# Fitting a nanobody to a CENP-V/GFA domain

The target is a CENP-V/GFA domain-containing protein from Pseudomonadota. Its binding site spans several strands and the surrounding loops, including a proline-rich stretch near the N-terminus and an acidic C-terminal tail.

Target sequence: MAFEANREMPPVVPCHCTQCRKWSGHFWAATSVAMADFRLVRDEGLRWFRASDTASRGFCALCGSSLSWKPDGRDRMSFSPGAVDGPTGLATGHHIFMDEAGDYCRVSDGTPHYPGDDEA

Starting nanobody: QVKLQQSGGGLVQPGGSLRLSCAASESFKRPYYVGWYRQAPGNQRELVATILSSGSTNYADSVKGRFTISRDNAKNTVYLQMNNLEPGDTAVYYCNLYWSAGSMGWDQYWGQGTQVTVSS

Predicted structure:
């Protein structure tokens, strides 16, 4: 009776935008899962904050952790890999909004860095 | 909408080789992550190999030294070269593309699947 979660997750993306910095204290990094898989990692303390006209942010009301970011109208949930206990098998893929990074931040990990969003 | 077209599977004897292809219908314009997954009947889908837009690769332990993931950006195509095939490699192989959708979001696309059969 073992329960196995589907863990198809893209690389981690640190976001350095001002909202993400204010929320996390530095940058906020995320990977994603399909919405159905997010319910498998459910936390009873999970609460939602309307962060913009287009997205909400999840946090833990019991411990204060910044957990997730959900854009309206998409079937995937972005969440903090730091909220996963143990090995994740993930790596940083690229950074976005580097022009908004705090002046205390230096990134030298060899990944692509985008001054703003990574849209073409 | 991006479509992924797979090719290159088939029947092969143990020790043989196959090359799988996964062609995207559009040019890669944003950060992307391509993974090859496989699923044998009755098993969960498992990750086989990944390649980032930076060229970084990773492999499951079960295929290291035998499989090589590569890409041809001019053709919008990712390959999986499979050498020294074993009966345990028999599965349907799927390519999976995570294509950055901006703001820490990802769009996910799957190829149609390619049967690989290794039998004597």
């Amino acid at each position: 009776m073992a329960f196995e979660a589907n863990r198809e997750m893209p690389p981690v993306v640190p976001c350095h935008c001002t909202q993400c910095r204010k929320w996390s204290g530095h940058f906020w990094a995320a990977t994603s899962v399909a919405m159905a898989d997010f319910r498998l990692v459910r936390d009873e303390g999970l609460r939602w904050f309307r962060a913009s006209d287009t997205a909400s942010r999840g946090f833990c009301a019991l411990c204060g952790s910044s957990l997730s970011w959900k854009p309206d109208g998409r079937d995937r949930m972005s969440f903090s890999p730091g909220a996963v206990d143990g090995p994740t098998g993930l790596a940083t893929g690229h950074h976005i909004f580097m022009d908004e990074a705090g002046d205390y931040c230096r990134v030298s990990d060899g990944t692509p860095h985008y001054p703003g969003d990574d849209e073409a | 909408q991006v479509k992924l077209q797979q090719s290159g599977g088939g029947l092969v004897q143990p020790g043989g080789s196959l090359r799988l292809s996964c062609a995207a219908s559009e040019s890669f314009k944003r950060p992307y992550y391509v993974g090859w997954y496989r699923q044998a009947p009755g098993n969960q889908r498992e990750l086989v190999a990944t390649i980032l837009s930076s060229g970084s690769t990773n492999y499951a332990d079960s295929v290291k030294g035998r499989f090589t993931i590569s890409r041809d950006n001019a053709k919008n195509t990712v390959y999986l070269q499979m050498n020294n095939l074993e009966p345990g490699d028999t599965a349907v192989y799927y390519c999976n593309l995570y294509w950055s959708a901006g703001s820490m979001g990802w769009d996910q696309y799957w190829g149609q699947g390619t049967q690989v059969t290794v039998s004597s």

All structures and binding effects here are predicted by computer, not measured. Residues are numbered sequentially along each chain, without an antibody numbering scheme. Substitutions are always in the binder, and each variant is built from and compared with the current lead, the best design so far.

## CDR3 and the neighbouring loops

What do Tyr98→Trp and Gly105→Leu do to the starting design? In CDR3, Tyr98 hydrogen-bonds to the backbone of target Glu8 and lies against Met9 and Pro10, while Gly105 only grazes target Arg74.

The predicted effect is positive, and this variant becomes the current lead. Trp98 gives up the hydrogen bond but covers target Glu8, Met9, Pro10 and Arg76, and Leu105 rests on target Trp69 and Arg74. Binder Arg30 also gains salt bridges to target Asp118 and Glu119. The larger side chains probably bury more surface, though their contributions cannot be separated.

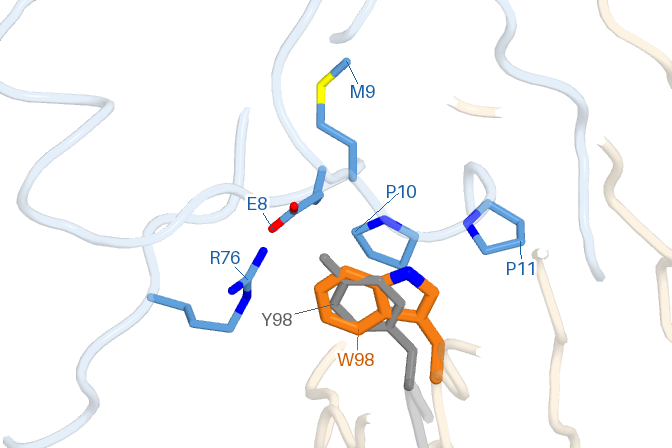
Tyr98→Trp beside target Glu8, Met9, Pro10 and Arg76, with the old side chain gray, the new one orange and target residues blue. Only one of the repeated predictions is pictured each time, with dashes for its possible hydrogen bonds; some don't hold up in repeat predictions, and the text doesn't count them.

How does the current lead respond to Tyr33→Glu and Met104→Gln? Tyr33, in CDR1, touches target Pro11 and hydrogen-bonds to His94 and the Gly93 backbone. Met104, in CDR3, sits against target Val13, Cys15 and Trp28.

The pair has a positive predicted effect and is carried forward. Glu33 keeps only the Pro11 contact, but Gln104 retains methionine's packing and adds hydrogen bonds to the backbone of target Val13 and Trp28. An amide that satisfies those backbone groups may outweigh what is lost at position 33.

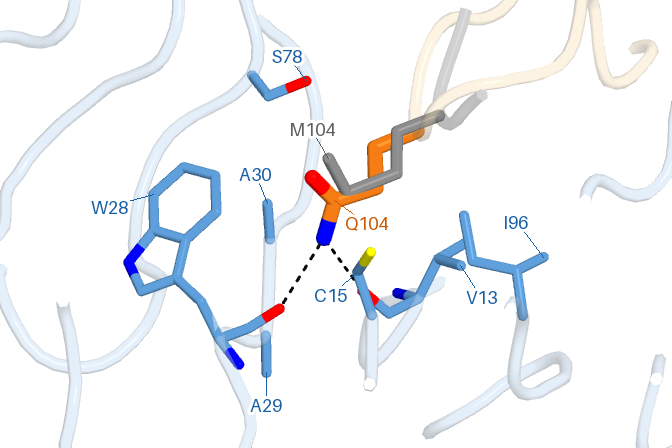
Met104→Gln among target Val13, Cys15 and Trp28.

What follows from Ser54→Met with Leu105→Glu? Ser54, in CDR2, just brushes target Pro112, and Leu105 lies on target Trp69 and Arg74.

The predicted effect is neutral, so the current lead stays. Met54 reaches target Thr111 and Glu105 forms a salt bridge with Arg74, but packing on Trp69 goes, as does binder Gln104's packing on target Trp28. Gains and losses seem to cancel.

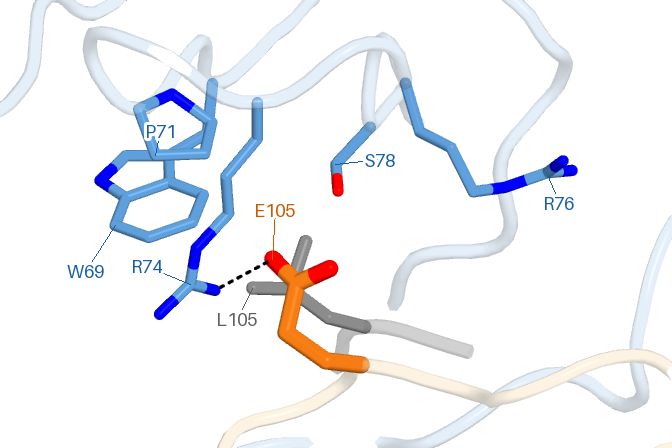
Leu105→Glu near target Trp69 and Arg74.

## The proline-rich stretch and the strands

Where do Trp98→Phe and Leu105→Ile take the design? Trp98 spans target Glu8 through Pro11 and Arg76, while Leu105 covers target Trp69 and Arg74.

Here the predicted effect is strongly negative, and no reliable binding arrangement emerges. Phenylalanine is smaller than tryptophan and cannot donate a hydrogen bond, while isoleucine branches closer to the backbone than leucine. Either difference could matter.

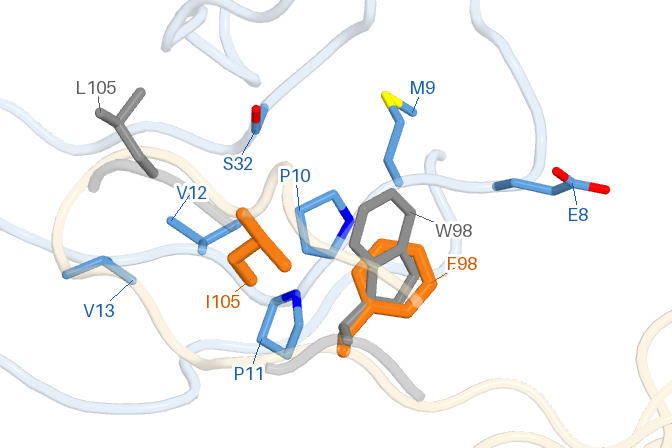
Trp98→Phe and Leu105→Ile overlaid on the earlier design's pose, with target Glu8 through Val13.

What happens with Glu33→Gln and Trp106→Tyr? Glu33 touches target Pro11, and Trp106, in CDR3, nestles against target Pro10, Pro11, Val13 and His94.

The variant cannot be placed confidently on the target, a strongly negative predicted effect. Tyrosine may be too small to fill tryptophan's largely nonpolar seat, although the charge removed at position 33 is not ruled out.

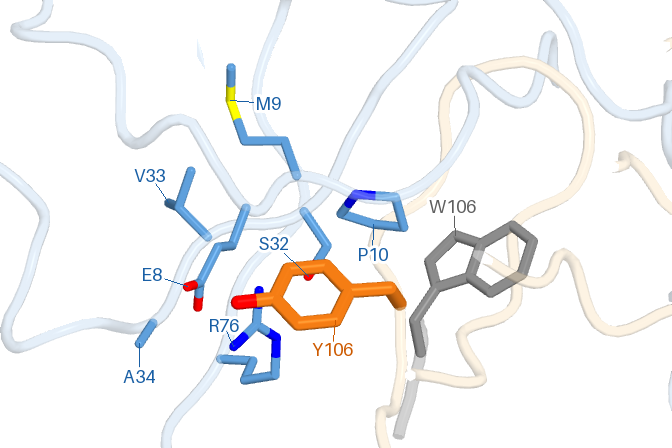
Trp106→Tyr overlaid on the earlier design's pose, near target Met9, Pro10 and Ser32.

How do Trp98→Tyr and Gln104→Ile compare with the current lead? Trp98 lies along the target's proline-rich stretch, and Gln104 hydrogen-bonds to the backbone of target Val13 and Trp28.

Their predicted effect is negative. Tyr98 hydrogen-bonds to the backbone of target Glu8 and Met9 but misses Pro11 and Arg76. Ile104 contacts target Val13, Trp28, Ala30, Trp69 and Ser78, yet its side chain cannot make glutamine's hydrogen bonds. The new contacts apparently fail to repay the losses.

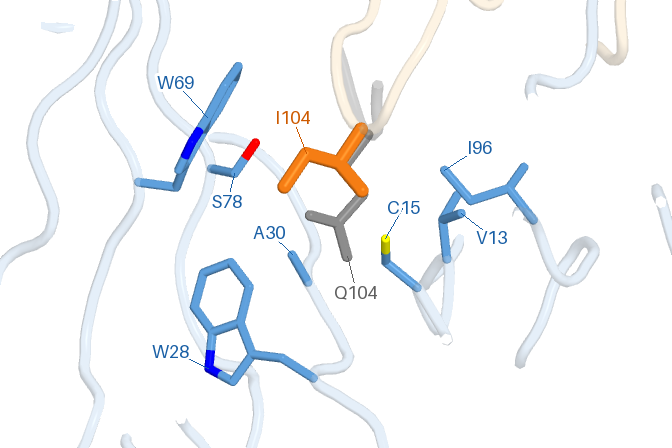
Gln104→Ile among target Val13, Trp28, Ala30, Trp69 and Ser78.

## The acidic tail and the rim of the site

What comes of Ser100→Asn and Ala101→Glu in CDR3? Ser100 hydrogen-bonds to target Asp118, whereas Ala101 has no lasting contact.

A negative predicted effect leaves the current lead in place. Asn100 rests on target His94 instead of bonding to Asp118, and Glu101 forms a salt bridge with target Arg74. Binder Gly102 loses its backbone hydrogen bond to Asp118, and Leu105 leaves Arg74. The salt bridge probably cannot compensate for a looser hold on the tail.

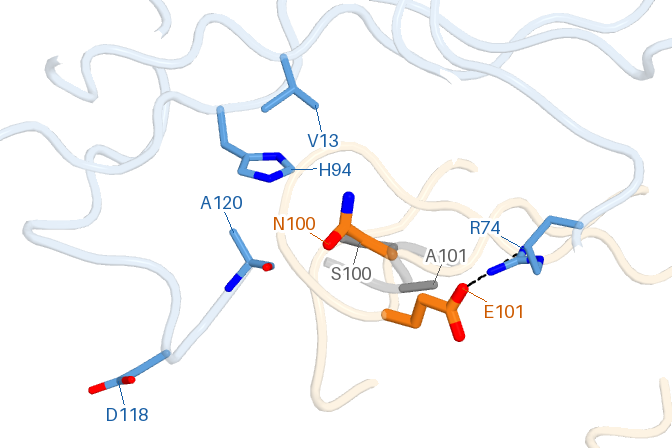
Ser100→Asn and Ala101→Glu with target Arg74, His94 and Asp118.

What is the result of Ser54→Trp with Leu105→Ile? Ser54 scarcely reaches target Pro112, and Leu105 contacts target Trp69 and Arg74.

The predicted effect is neutral, and neither substitution is kept. Trp54 lies over target Gly110 through Pro112 and hydrogen-bonds to the Gly93 backbone, while Ile105 touches target Trp69, Pro71 and Met77. The contacts do not explain why nothing is gained. Isoleucine is tolerated here, which suggests that Trp98→Phe drove the earlier loss when paired with it.

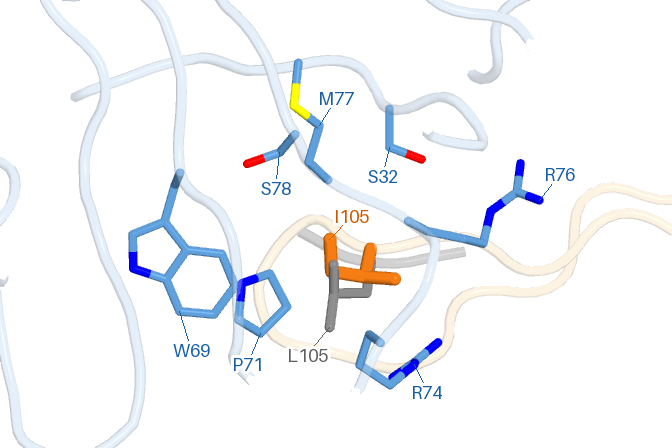
Leu105→Ile beside target Trp69, Pro71 and Met77.

How does a variant with Arg30→Gln and Ala101→Gly fare? Arg30, in CDR1, only skims target Asp118 and Ala120 in the current lead, and Ala101 has no steady partner.

The predicted effect is strongly negative, with no dependable model of the complex. Such sparse contacts do not account for it. Losing a positive charge near the acidic tail, or making CDR3 more flexible with glycine, might be responsible.

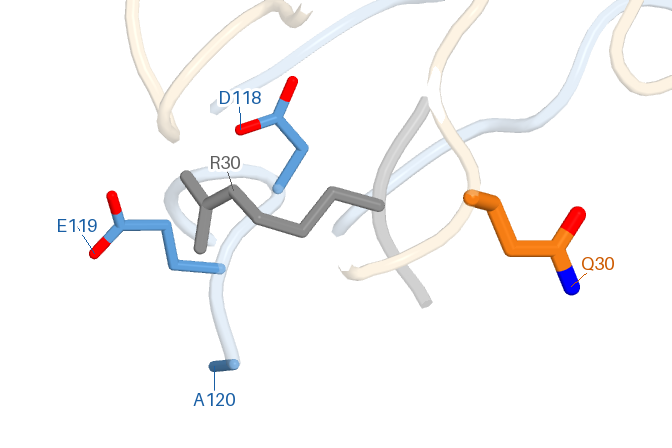
Arg30→Gln near target Asp118, Glu119 and Ala120.

What about Arg30→Lys with Glu33→Leu? Arg30 sits at the edge of the target's tail, and Glu33 lies against target Pro11.

This time the predicted effect is neutral, and the current lead is unchanged. Lys30 makes no stable contact but preserves the charge, while Leu33 still touches Pro11. Position 33 therefore seems not to need an acid, which points toward Trp106→Tyr as the cause of that earlier pair's loss.

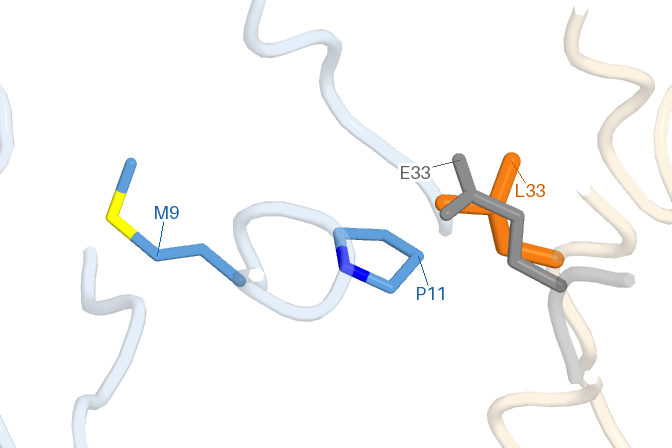
Glu33→Leu beside target Met9 and Pro11.

## The surfaces around target Pro11 and His94

What do Pro31→Val and Trp98→Tyr do together? Pro31, in CDR1, fits against target His94, Tyr114 and Asp118, while Trp98 covers target Glu8 through Pro11 and Arg76.

Their predicted effect is strongly negative, and the binder's placement becomes uncertain. Other designs with Tyr98 do settle on the site, so suspicion falls on the loss of proline, whose ring may both shape CDR1 and supply packing.

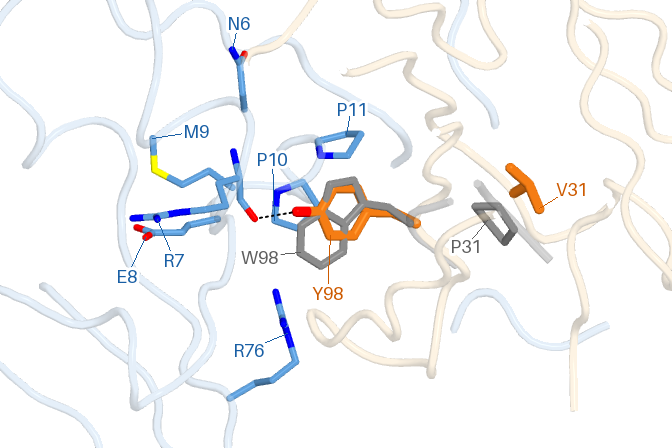
Trp98→Tyr and Pro31→Val, with target Glu8 through Pro11 and Arg76.

And if the substitutions are Pro31→Leu and Trp98→Val? The original residues again face the target's His94 patch and proline-rich stretch, respectively.

No credible complex results, and the predicted effect is strongly negative. Both replacements are hydrophobic, but leucine lacks proline's backbone constraint and valine lacks tryptophan's broad face. Shape probably matters as well as hydrophobicity.

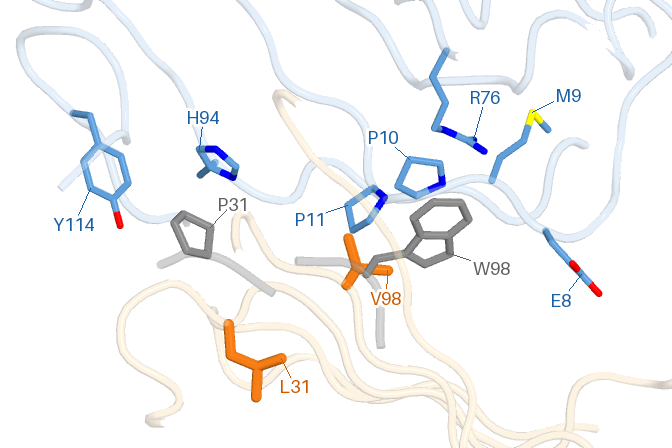
Trp98→Val and Pro31→Leu overlaid on the earlier design's pose, with target Pro10, Pro11, His94 and Tyr114.

How do Leu52→Asn and Trp106→Gln affect the interface? Leu52, in CDR2, touches target Pro11, which Trp106 also covers along with Pro10, Val13 and His94.

A strongly negative predicted effect follows, without a trustworthy binding geometry. Both substitutions bring smaller, polar amides to a mostly nonpolar surface, probably sacrificing packing.

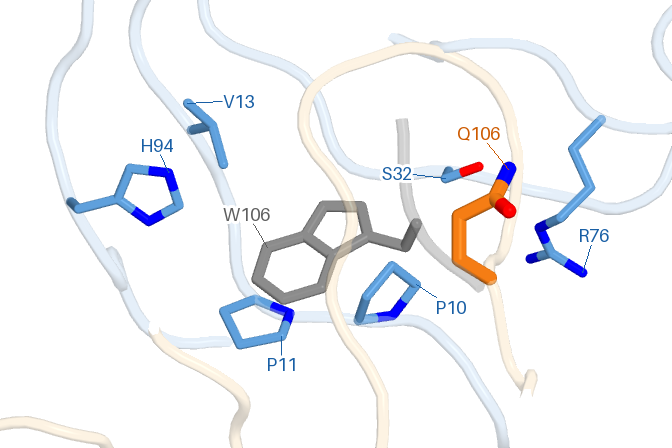
Trp106→Gln overlaid on the earlier design's pose, near target Pro10, Pro11, Val13 and His94.

What happens when Ser100→Ile accompanies Leu105→Phe? Ser100 hydrogen-bonds to target Asp118, and Leu105 leans on target Trp69 and Arg74.

The predicted effect is strongly negative, and the binder finds no convincing position. Isoleucine cannot replace serine's hydroxyl, and phenylalanine may crowd its neighbours. Which matters more is unresolved.

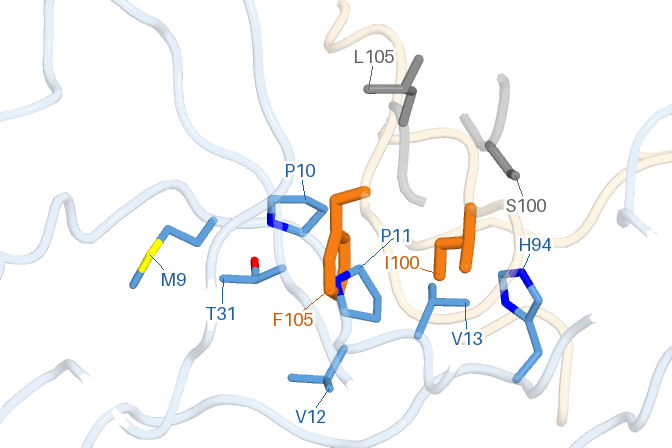
Leu105→Phe and Ser100→Ile overlaid on the earlier design's pose, with target Pro11, Val13, Thr31 and His94.

## CDR2 and the target's C-terminal region

What do Pro31→Val and Ser54→Arg change? Pro31 contacts target His94, Tyr114 and Asp118, while Ser54 has only a glancing contact with target Pro112.

For this pair the predicted effect is strongly negative. Arg54 hydrogen-bonds to the backbone of target Gly110 and lies on Thr111 and Pro112, but Val31 makes no steady contact, even as binder Tyr32 moves onto target His94 and Tyr114. Every variant lacking Pro31 fares poorly, so its removal is the likelier cause.

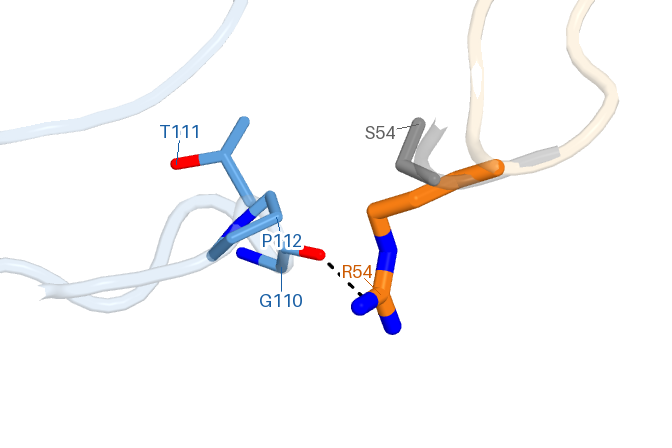
Ser54→Arg beside target Gly110, Thr111 and Pro112.

How does the current lead take Ser54→Gly with Ser103→Leu? Ser54 lightly touches target Pro112, and Ser103, in CDR3, hydrogen-bonds to target Asp117 through its side chain and backbone.

The predicted effect is positive, and both substitutions are kept. Gly54 remains marginal. Leu103 preserves the backbone bond and settles against target Trp69, Phe97 and Asp117, although binder Gly102 loses its bond to target Asp118. Leucine's packing on the aromatic rings is the likely gain, but it is not tested alone.

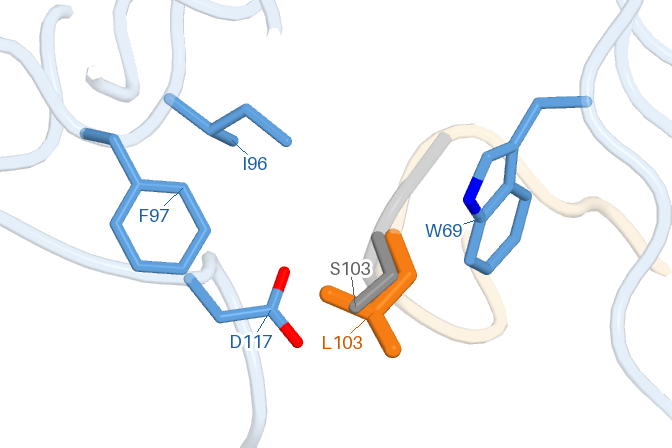
Ser103→Leu among target Trp69, Phe97 and Asp117.

## What this target wants

That last variant is the best overall, carrying Tyr33→Glu, Ser54→Gly, Tyr98→Trp, Ser103→Leu, Met104→Gln and Gly105→Leu. Its predicted effect relative to the start is strongly positive, and its modelled interface is moderately confident.

Final nanobody: QVKLQQSGGGLVQPGGSLRLSCAASESFKRPYEVGWYRQAPGNQRELVATILSGGSTNYADSVKGRFTISRDNAKNTVYLQMNNLEPGDTAVYYCNLWWSAGLQLWDQYWGQGTQVTVSS

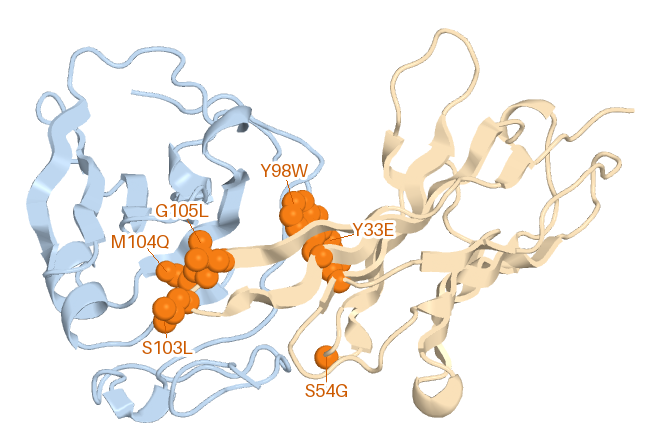
The whole final complex, with the target pale blue, the binder pale orange and side chains that differ from the start as orange spheres.

The predictions favor an interface carried by CDR3. Binder Trp98 and Trp106 provide broad rings over the target's proline-rich stretch, supported by Leu52. Leu103 and Leu105 supply aliphatic packing around target Trp69, and Gln104 offers an amide to the backbone of target Val13 and Trp28. Toward the acidic tail, the favored binder residues are a rigid Pro31, a small hydrogen-bonding Ser100 and a positive side chain at position 30. Framework Tyr37, Arg45 and Trp110 contact target Glu8 but are untested.

Binder positions 33 and 54 appear more permissive, and neither extra bulk at 54 nor a salt bridge to target Arg74 comes with a predicted gain. Since every variant changes two residues, these individual preferences are inferences. The predictions argue most clearly against shrinking Trp98 or Trp106, replacing Pro31, or giving up Ser100's hydroxyl.